# Mutations in an antibody Fv modelled against an archaeal methyltransferase

A phenylalanine on a β-strand was the most distinctive residue of the site, contacted by two heavy-chain loops of the starting antibody Fv. The target was an archaeal class I SAM-dependent methyltransferase, or possibly one domain of it. All structures and binding outcomes below were computed, not measured.

Target sequence: MQIEFFDKIYDSWKPKQLEKFEQLLPILKPFIRSSHSLLDLGIGRAWFESFLLDRSIRLSRIVGADINQFLVSPRLSWVQYEFSKNFQTQEKFDWVVCFDSLHLLQDKNVLKFLKPKGIALISLPVSLMREIPKFENSEILHEGFIGVQEKDYFQLLQSK

Starting Fv: VH: EVQLVESGGGLVQPGGSLRLSCAASGFTLSDSYIHWVRQAPGKGLEWVASIFDSVGLESYADSVKGRFTISADTSKNTAYLQMNSLRAEDTAVYYCARKSNKVNGGTTTFLSGMEYWGQGTLVTVSS VL: DIQMTQSPSSLSASVGDRVTITCRASQSISNLLAWYQQKPGKAPKLLIYSASKLQSGVPSRFSGSRSGTDFTLTISSLQPEDFATYYCQQDSPFTKTFGQGTKVEIK

Folding the sequences together gives this model.
Amino acid sequence: MQIEFFDKIYDSWKPKQLEKFEQLLPILKPFIRSSHSLLDLGIGRAWFESFLLDRSIRLSRIVGADINQFLVSPRLSWVQYEFSKNFQTQEKFDWVVCFDSLHLLQDKNVLKFLKPKGIALISLPVSLMREIPKFENSEILHEGFIGVQEKDYFQLLQSK
Amino acid sequence: EVQLVESGGGLVQPGGSLRLSCAASGFTLSDSYIHWVRQAPGKGLEWVASIFDSVGLESYADSVKGRFTISADTSKNTAYLQMNSLRAEDTAVYYCARKSNKVNGGTTTFLSGMEYWGQGTLVTVSS
Amino acid sequence: DIQMTQSPSSLSASVGDRVTITCRASQSISNLLAWYQQKPGKAPKLLIYSASKLQSGVPSRFSGSRSGTDFTLTISSLQPEDFATYYCQQDSPFTKTFGQGTKVEIK
Repeated sequence: MQIEFFDKIYDSWKPKQLEKFEQLLPILKPFIRSSHSLLDLGIGRAWFESFLLDRSIRLSRIVGADINQFLVSPRLSWVQYEFSKNFQTQEKFDWVVCFDSLHLLQDKNVLKFLKPKGIALISLPVSLMREIPKFENSEILHEGFIGVQEKDYFQLLQSK
Repeated sequence: EVQLVESGGGLVQPGGSLRLSCAASGFTLSDSYIHWVRQAPGKGLEWVASIFDSVGLESYADSVKGRFTISADTSKNTAYLQMNSLRAEDTAVYYCARKSNKVNGGTTTFLSGMEYWGQGTLVTVSS
Repeated sequence: DIQMTQSPSSLSASVGDRVTITCRASQSISNLLAWYQQKPGKAPKLLIYSASKLQSGVPSRFSGSRSGTDFTLTISSLQPEDFATYYCQQDSPFTKTFGQGTKVEIK
């Protein structure tokens, strides 16, 4: 019952998130390599990861963190899922992504998980864009607005 | 060819009102980040207000909050600055400017700075 | 509130000189900084965006750099058309703050 209810809510959001991923892909693709590792903070039902697979974009390692456990596609069973309110790791990643989740994190300093020259992609609804902190020791590669029905502000950042 | 043309400047008494227009051509104004920047005679540049109409984003400098309102009319491809309760220190040339952007595969991203500027319109607040 | 402290307020230089103008931000602004040139009676012209990237059509003698919250505009060999006032501008999503300007005059 509880999982089925969350599944129905997330299914109603999926088309809106896919529109945002489609708009982001041309910006992200020049930076993606198959050898890269990725941390997804607020992974949910792994729609971003499914989107990448549907486009034949593969990564060597994905770790997904969320406070909730969701049903995900069996084709993503190789992803490492971590269910925690305060995810912590000493591991560093080539990518950190955080879609519509940054404002819910206890520690918004998400670039701490990046390798040197690693790339972060942060997005929030426009109404919440003030929740994005100023990230030290980084450069903004791109910023802008995405989405058609529900608009997000995003930043693509590179750590030093 | 991107162009911005300001109009509506003139002489107004303190406490009065004036509406500036910024007519845009060569791009869709409602899908662009548009700014008003002013320059008092012999002084530096001062940002006044910004709008990104299609995302509902508006912002204002503290010096004009509550007195000035930025808006856009998509059908006319024009931005406006409604200036109320005008003061002598509002005397300036007012520029309309568009934030720099880059198009990547149908998605527009922003660069820092303002690439396109109009030629300005003079507002004089004097009794 | 982000303040931009630009220095010097004016300088005198000869054609061929290397000119350096600095801005300091009161807090981190990442690379969200632009440099402008303005001549009397004209709108500002964008020279440098994202702290260090040269705008299209701007001569390569102009360059920008960043060290933390310190930003620098350099003109490697001053030309007669470069006598103007220069402004830096922080370009956060919420506010835009200009430095007070630097007038570059003929010596």

Binder residues are marked HC (heavy chain) or LC (light chain) and numbered sequentially along each chain. Unmarked residues, such as that phenylalanine, Phe145, belong to the target. Each step was compared with the parent sequence, the best design up to that point.

Step 1. The complex bearing HC Val55Phe and HC Gly105Ser was predicted to be looser than that of the parent sequence. In CDR-H2, HC Phe55 kept the valine's contacts with Phe145 and Lys151 and added Ile146, while HC Ser105 in CDR-H3 lay closer against Pro26. However, HC Phe110 lost its packing with Glu143 and Gly144, and HC Leu57 moved from Met129 to Val126 and Phe145. The added bulk may have displaced these residues, although neither mutation was tested alone.

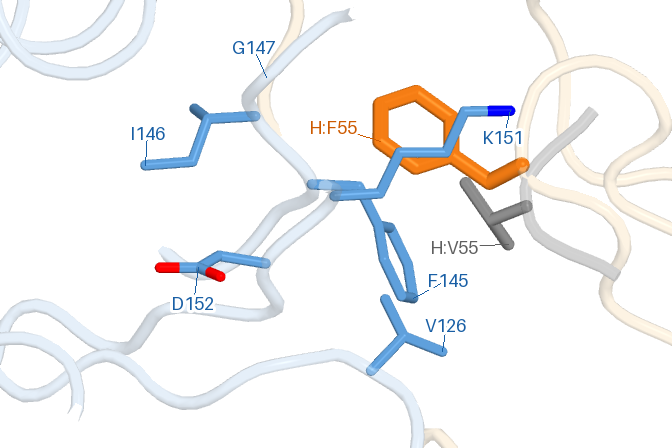
HC Val55Phe near Phe145, Ile146 and Lys151, with the old side chain gray, the new one orange and target residues blue. Only one of the repeated predictions is pictured each time, with dashes for its possible hydrogen bonds; the description keeps to bonds found in a majority of the models.

Step 2. Introducing HC Thr109Asn left the modelled grip on the target essentially unchanged. The CDR-H3 threonine had touched Ile27, His142 and Phe154, whereas asparagine engaged only His142, adding a hydrogen bond to it. HC Thr108 gained a backbone hydrogen bond with Phe145, and HC Leu57 left Met129. The polar gains plausibly offset the lost hydrophobic contacts.

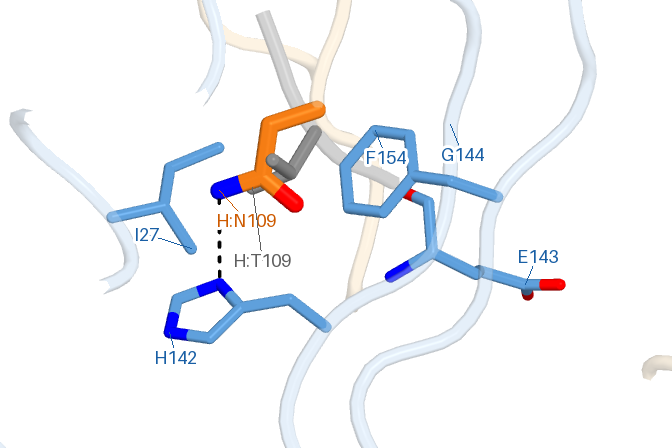
HC Thr109Asn beside Ile27, His142 and Phe154.

Step 3. The HC Leu57Thr variant was predicted to bind far worse. The CDR-H2 leucine had rested on Met129, but threonine met Glu131 in a shifted pose. New interactions, including a salt bridge from HC Asp31 to Lys151, came with the loss of HC Val55 from Lys151 and HC Thr107 from Ile27. A short, polar side chain may have been unable to support the original orientation.

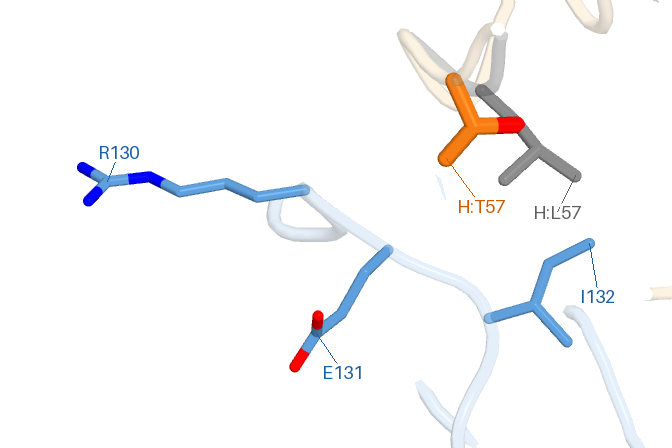
HC Leu57Thr near Arg130, Glu131 and Ile132, with the old binder laid onto the new pose.

Step 4. For LC Ser30Leu with LC Lys96Met, the computed result was parity with the parent sequence. In CDR-L1, leucine gave up the serine's hydrogen bond to the Ser138 backbone, kept Ile140 and reached Lys134, apparently an even trade. Neither residue at LC position 96 contacted the target consistently.

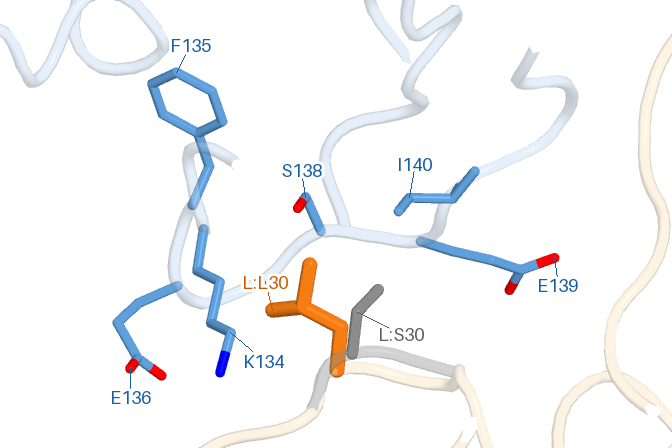
LC Ser30Leu near Lys134, Ser138 and Ile140.

Step 5. With HC Leu57Met and LC Phe94Ser, predicted affinity was greatly diminished. Both original residues had contacted Met129, and LC Phe94 in CDR-L3 had also lain against Arg130. The Fv shifted, placing HC Met57 on Ile132 and LC Ser94 in a hydrogen bond with Lys134. Disrupting the hydrophobic cover of Met129 was a likely cause, but the two contributions could not be separated.

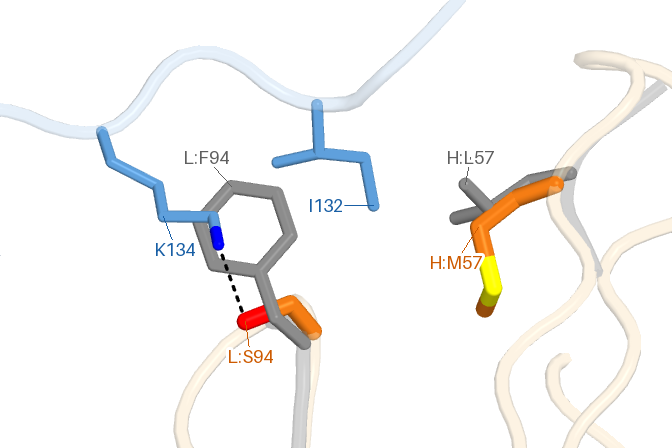
LC Phe94Ser and HC Leu57Met near Lys134 and Ile132, with the old binder laid onto the new pose.

Step 6. Carrying LC Leu32Lys, the binder was expected to attach about as firmly as before. The CDR-L1 lysine preserved the leucine's contact with Ile140 and added a salt bridge to Glu143. Such ion pairs often barely repay the cost of shedding water, which may explain the absence of a gain.

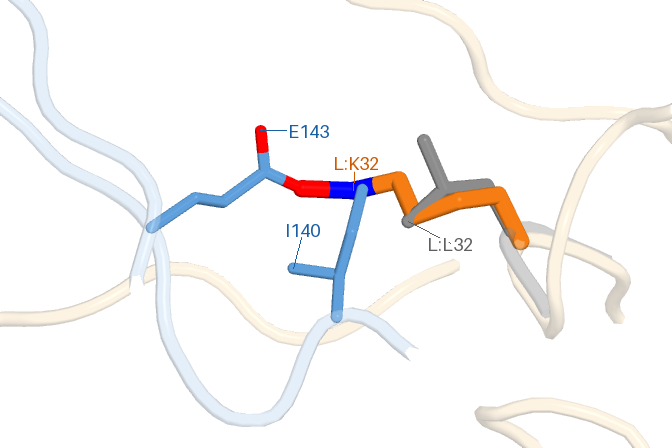
LC Leu32Lys beside Ile140 and Glu143.

Step 7. The complex bearing LC Phe94Gly was predicted to be much looser. Glycine removed the side chain that had covered Met129 and Arg130, and the Fv could no longer be placed reliably. This suggested an anchoring role for the position, though added loop flexibility may have contributed.

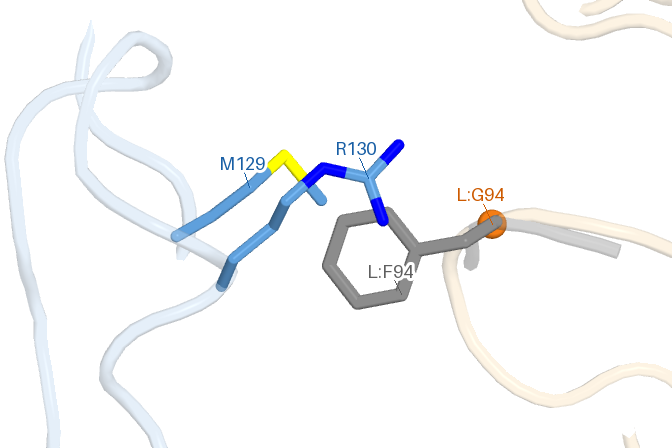
LC Phe94Gly near Met129 and Arg130, with the variant laid onto the earlier design's pose.

Step 8. Introducing LC Phe94Glu greatly loosened the modelled grip, again leaving the binding orientation uncertain. Glutamate could in principle pair with Arg130, but it would put a charge beside Met129. The phenylalanine had probably served as a nonpolar surface for the methionine and the aliphatic part of the arginine.

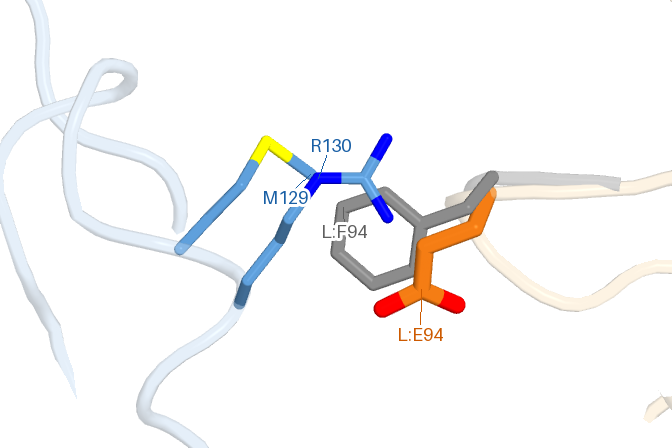
LC Phe94Glu near Met129 and Arg130, with the variant laid onto the earlier design's pose.

Step 9. The variant with HC Thr108Ile and HC Thr109Leu was predicted to bind better and became the parent sequence. HC Thr108 had only grazed Gly144 and Phe145, whereas isoleucine lay against Phe145 and formed a backbone-to-backbone hydrogen bond with it. HC Leu109 kept Ile27 and Phe154 but released His142, and HC Thr107 gained contact with Phe154. Replacing two hydroxyl-bearing side chains with larger aliphatic ones probably suited this hydrophobic surface, although the gain could be assigned only to the pair.

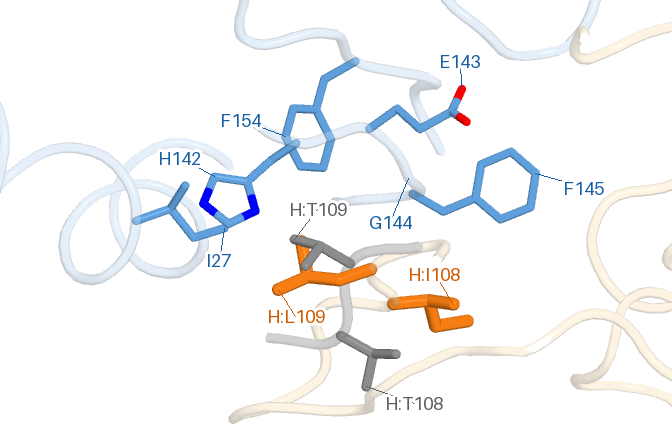
HC Thr108Ile and HC Thr109Leu near Ile27, Phe145 and Phe154.

Step 10. For LC Ser92Tyr, the computed result was a gain in binding, and the mutation was carried forward. The CDR-L3 serine had made no consistent contact. Tyrosine reached Lys134 and Ile140 and hydrogen-bonded to Gln155, so its ring appeared to fill unused space while its hydroxyl found a polar partner.

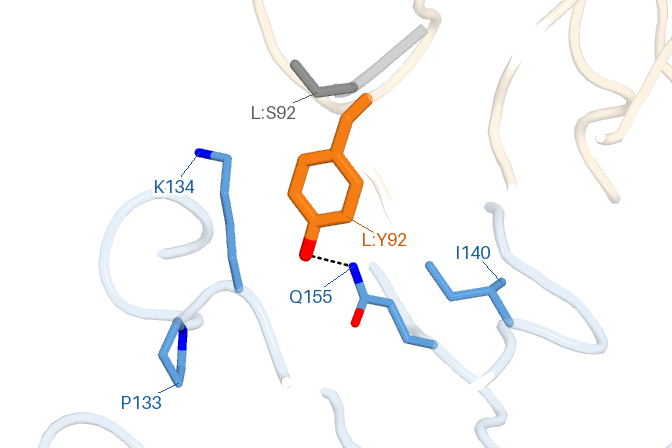
LC Ser92Tyr among Lys134, Ile140 and Gln155.

Step 11. With HC Thr107Ala, predicted affinity improved, and this mutation also joined the parent sequence. The CDR-H3 threonine had hydrogen-bonded to the Gln23 backbone and touched Ile27, Ile146 and Phe154. Alanine only brushed Gln23, Ile27, Phe145 and Ile146. The contacts did not explain the gain; a smaller residue may have eased the fit of the loop.

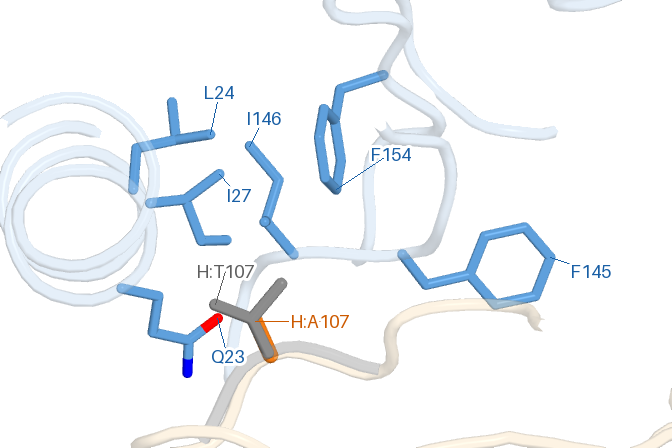
HC Thr107Ala near Gln23, Ile27, Ile146 and Phe154.

Step 12. Carrying LC Asn31Ser and LC Phe94Leu, the binder was expected to attach with similar firmness. LC Asn31 in CDR-L1 was by then only marginally in contact with Glu139 and Ile140, and serine merely brushed Glu139. LC Leu94 retained the phenylalanine's contacts with Met129 and Arg130. Neither mutation was kept.

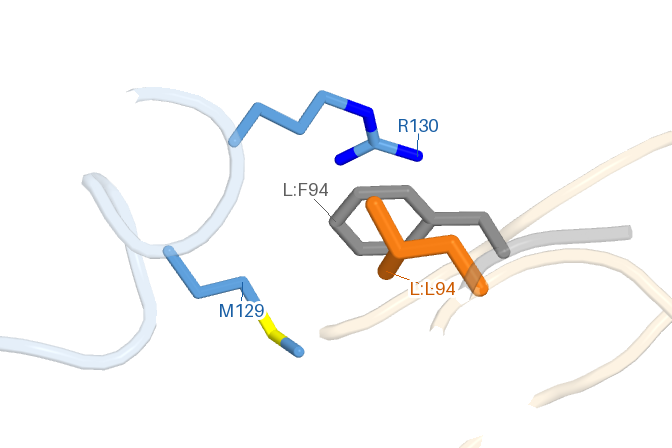
LC Phe94Leu against Met129 and Arg130.

Step 13. The complex bearing LC Phe94Leu alone was predicted to be about as tight as that of the parent sequence. Leucine again covered Met129 and Arg130, while LC Ser28 and LC Ser30 gained hydrogen bonds to the target backbone. Set against glycine and glutamate, this implied that the position needed hydrophobic bulk but not necessarily an aromatic ring.

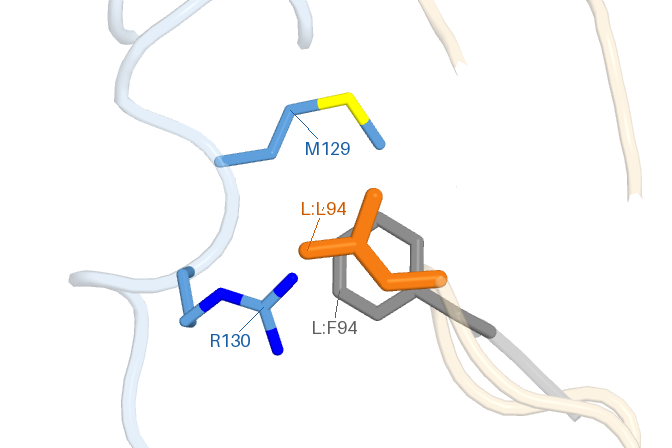
LC Phe94Leu as a single mutation beside Met129 and Arg130.

Step 14. Introducing LC Gln27Tyr made no appreciable difference to the modelled grip. Both glutamine and tyrosine at this CDR-L1 position rested on Lys134. The ring found no additional partner, which may be why it added nothing.

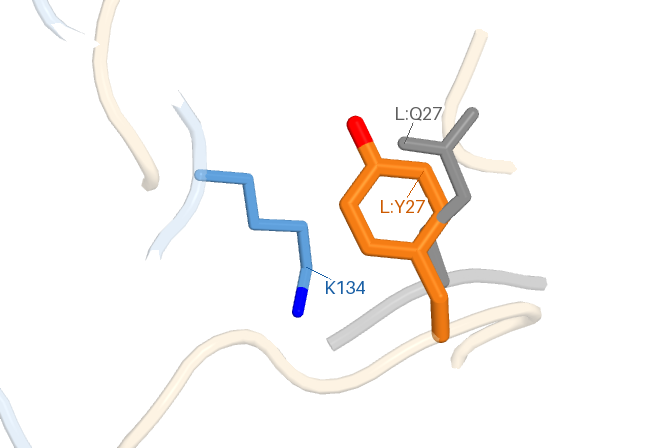
LC Gln27Tyr beside Lys134.

Step 15. The HC Ile108Leu variant was predicted to bind about as well as the parent sequence. Leucine preserved both the packing and the backbone hydrogen bond with Phe145, suggesting that the branching of the aliphatic side chain mattered little.

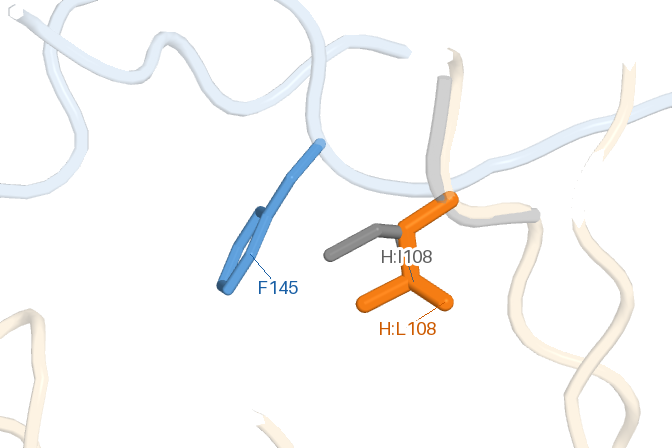
HC Ile108Leu against Phe145.

The best design overall was that of step 11, combining HC Thr107Ala, HC Thr108Ile, HC Thr109Leu and LC Ser92Tyr. It was predicted to bind far better than the starting Fv, with a confidently modelled interface.

Final Fv: VH: EVQLVESGGGLVQPGGSLRLSCAASGFTLSDSYIHWVRQAPGKGLEWVASIFDSVGLESYADSVKGRFTISADTSKNTAYLQMNSLRAEDTAVYYCARKSNKVNGGAILFLSGMEYWGQGTLVTVSS VL: DIQMTQSPSSLSASVGDRVTITCRASQSISNLLAWYQQKPGKAPKLLIYSASKLQSGVPSRFSGSRSGTDFTLTISSLQPEDFATYYCQQDYPFTKTFGQGTKVEIK

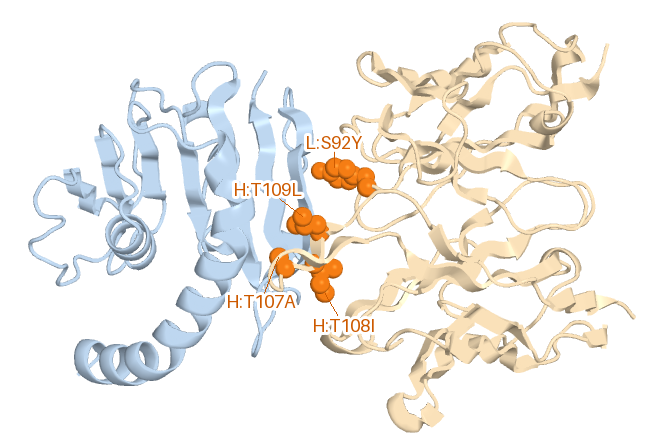
The whole final complex, with the target pale blue, the binder pale orange and side chains that differ from the start as orange spheres.

The predictions favored nonpolar coverage of three parts of this target. The first centred on Phe145, which was surrounded by HC Phe52, Val55, Phe110 and an isoleucine or leucine at HC position 108. HC residues 108 and 110 also formed backbone hydrogen bonds with the target strand, while HC Leu109 covered Ile27 and Phe154 and alanine was preferred to threonine at HC position 107. The second, Met129 and Arg130, called for leucine at HC position 57 and a large hydrophobic residue, phenylalanine or leucine, at LC position 94. The third, Lys134 and Ile140, rewarded tyrosine at LC position 92.

The predictions argued most strongly against glycine or glutamate at LC position 94 and threonine at HC position 57. Enlarging HC positions 55 and 105 together was also unfavorable. A new salt bridge to Glu143, a hydrogen bond to His142 and larger CDR-L1 side chains near Lys134 brought no predicted benefit.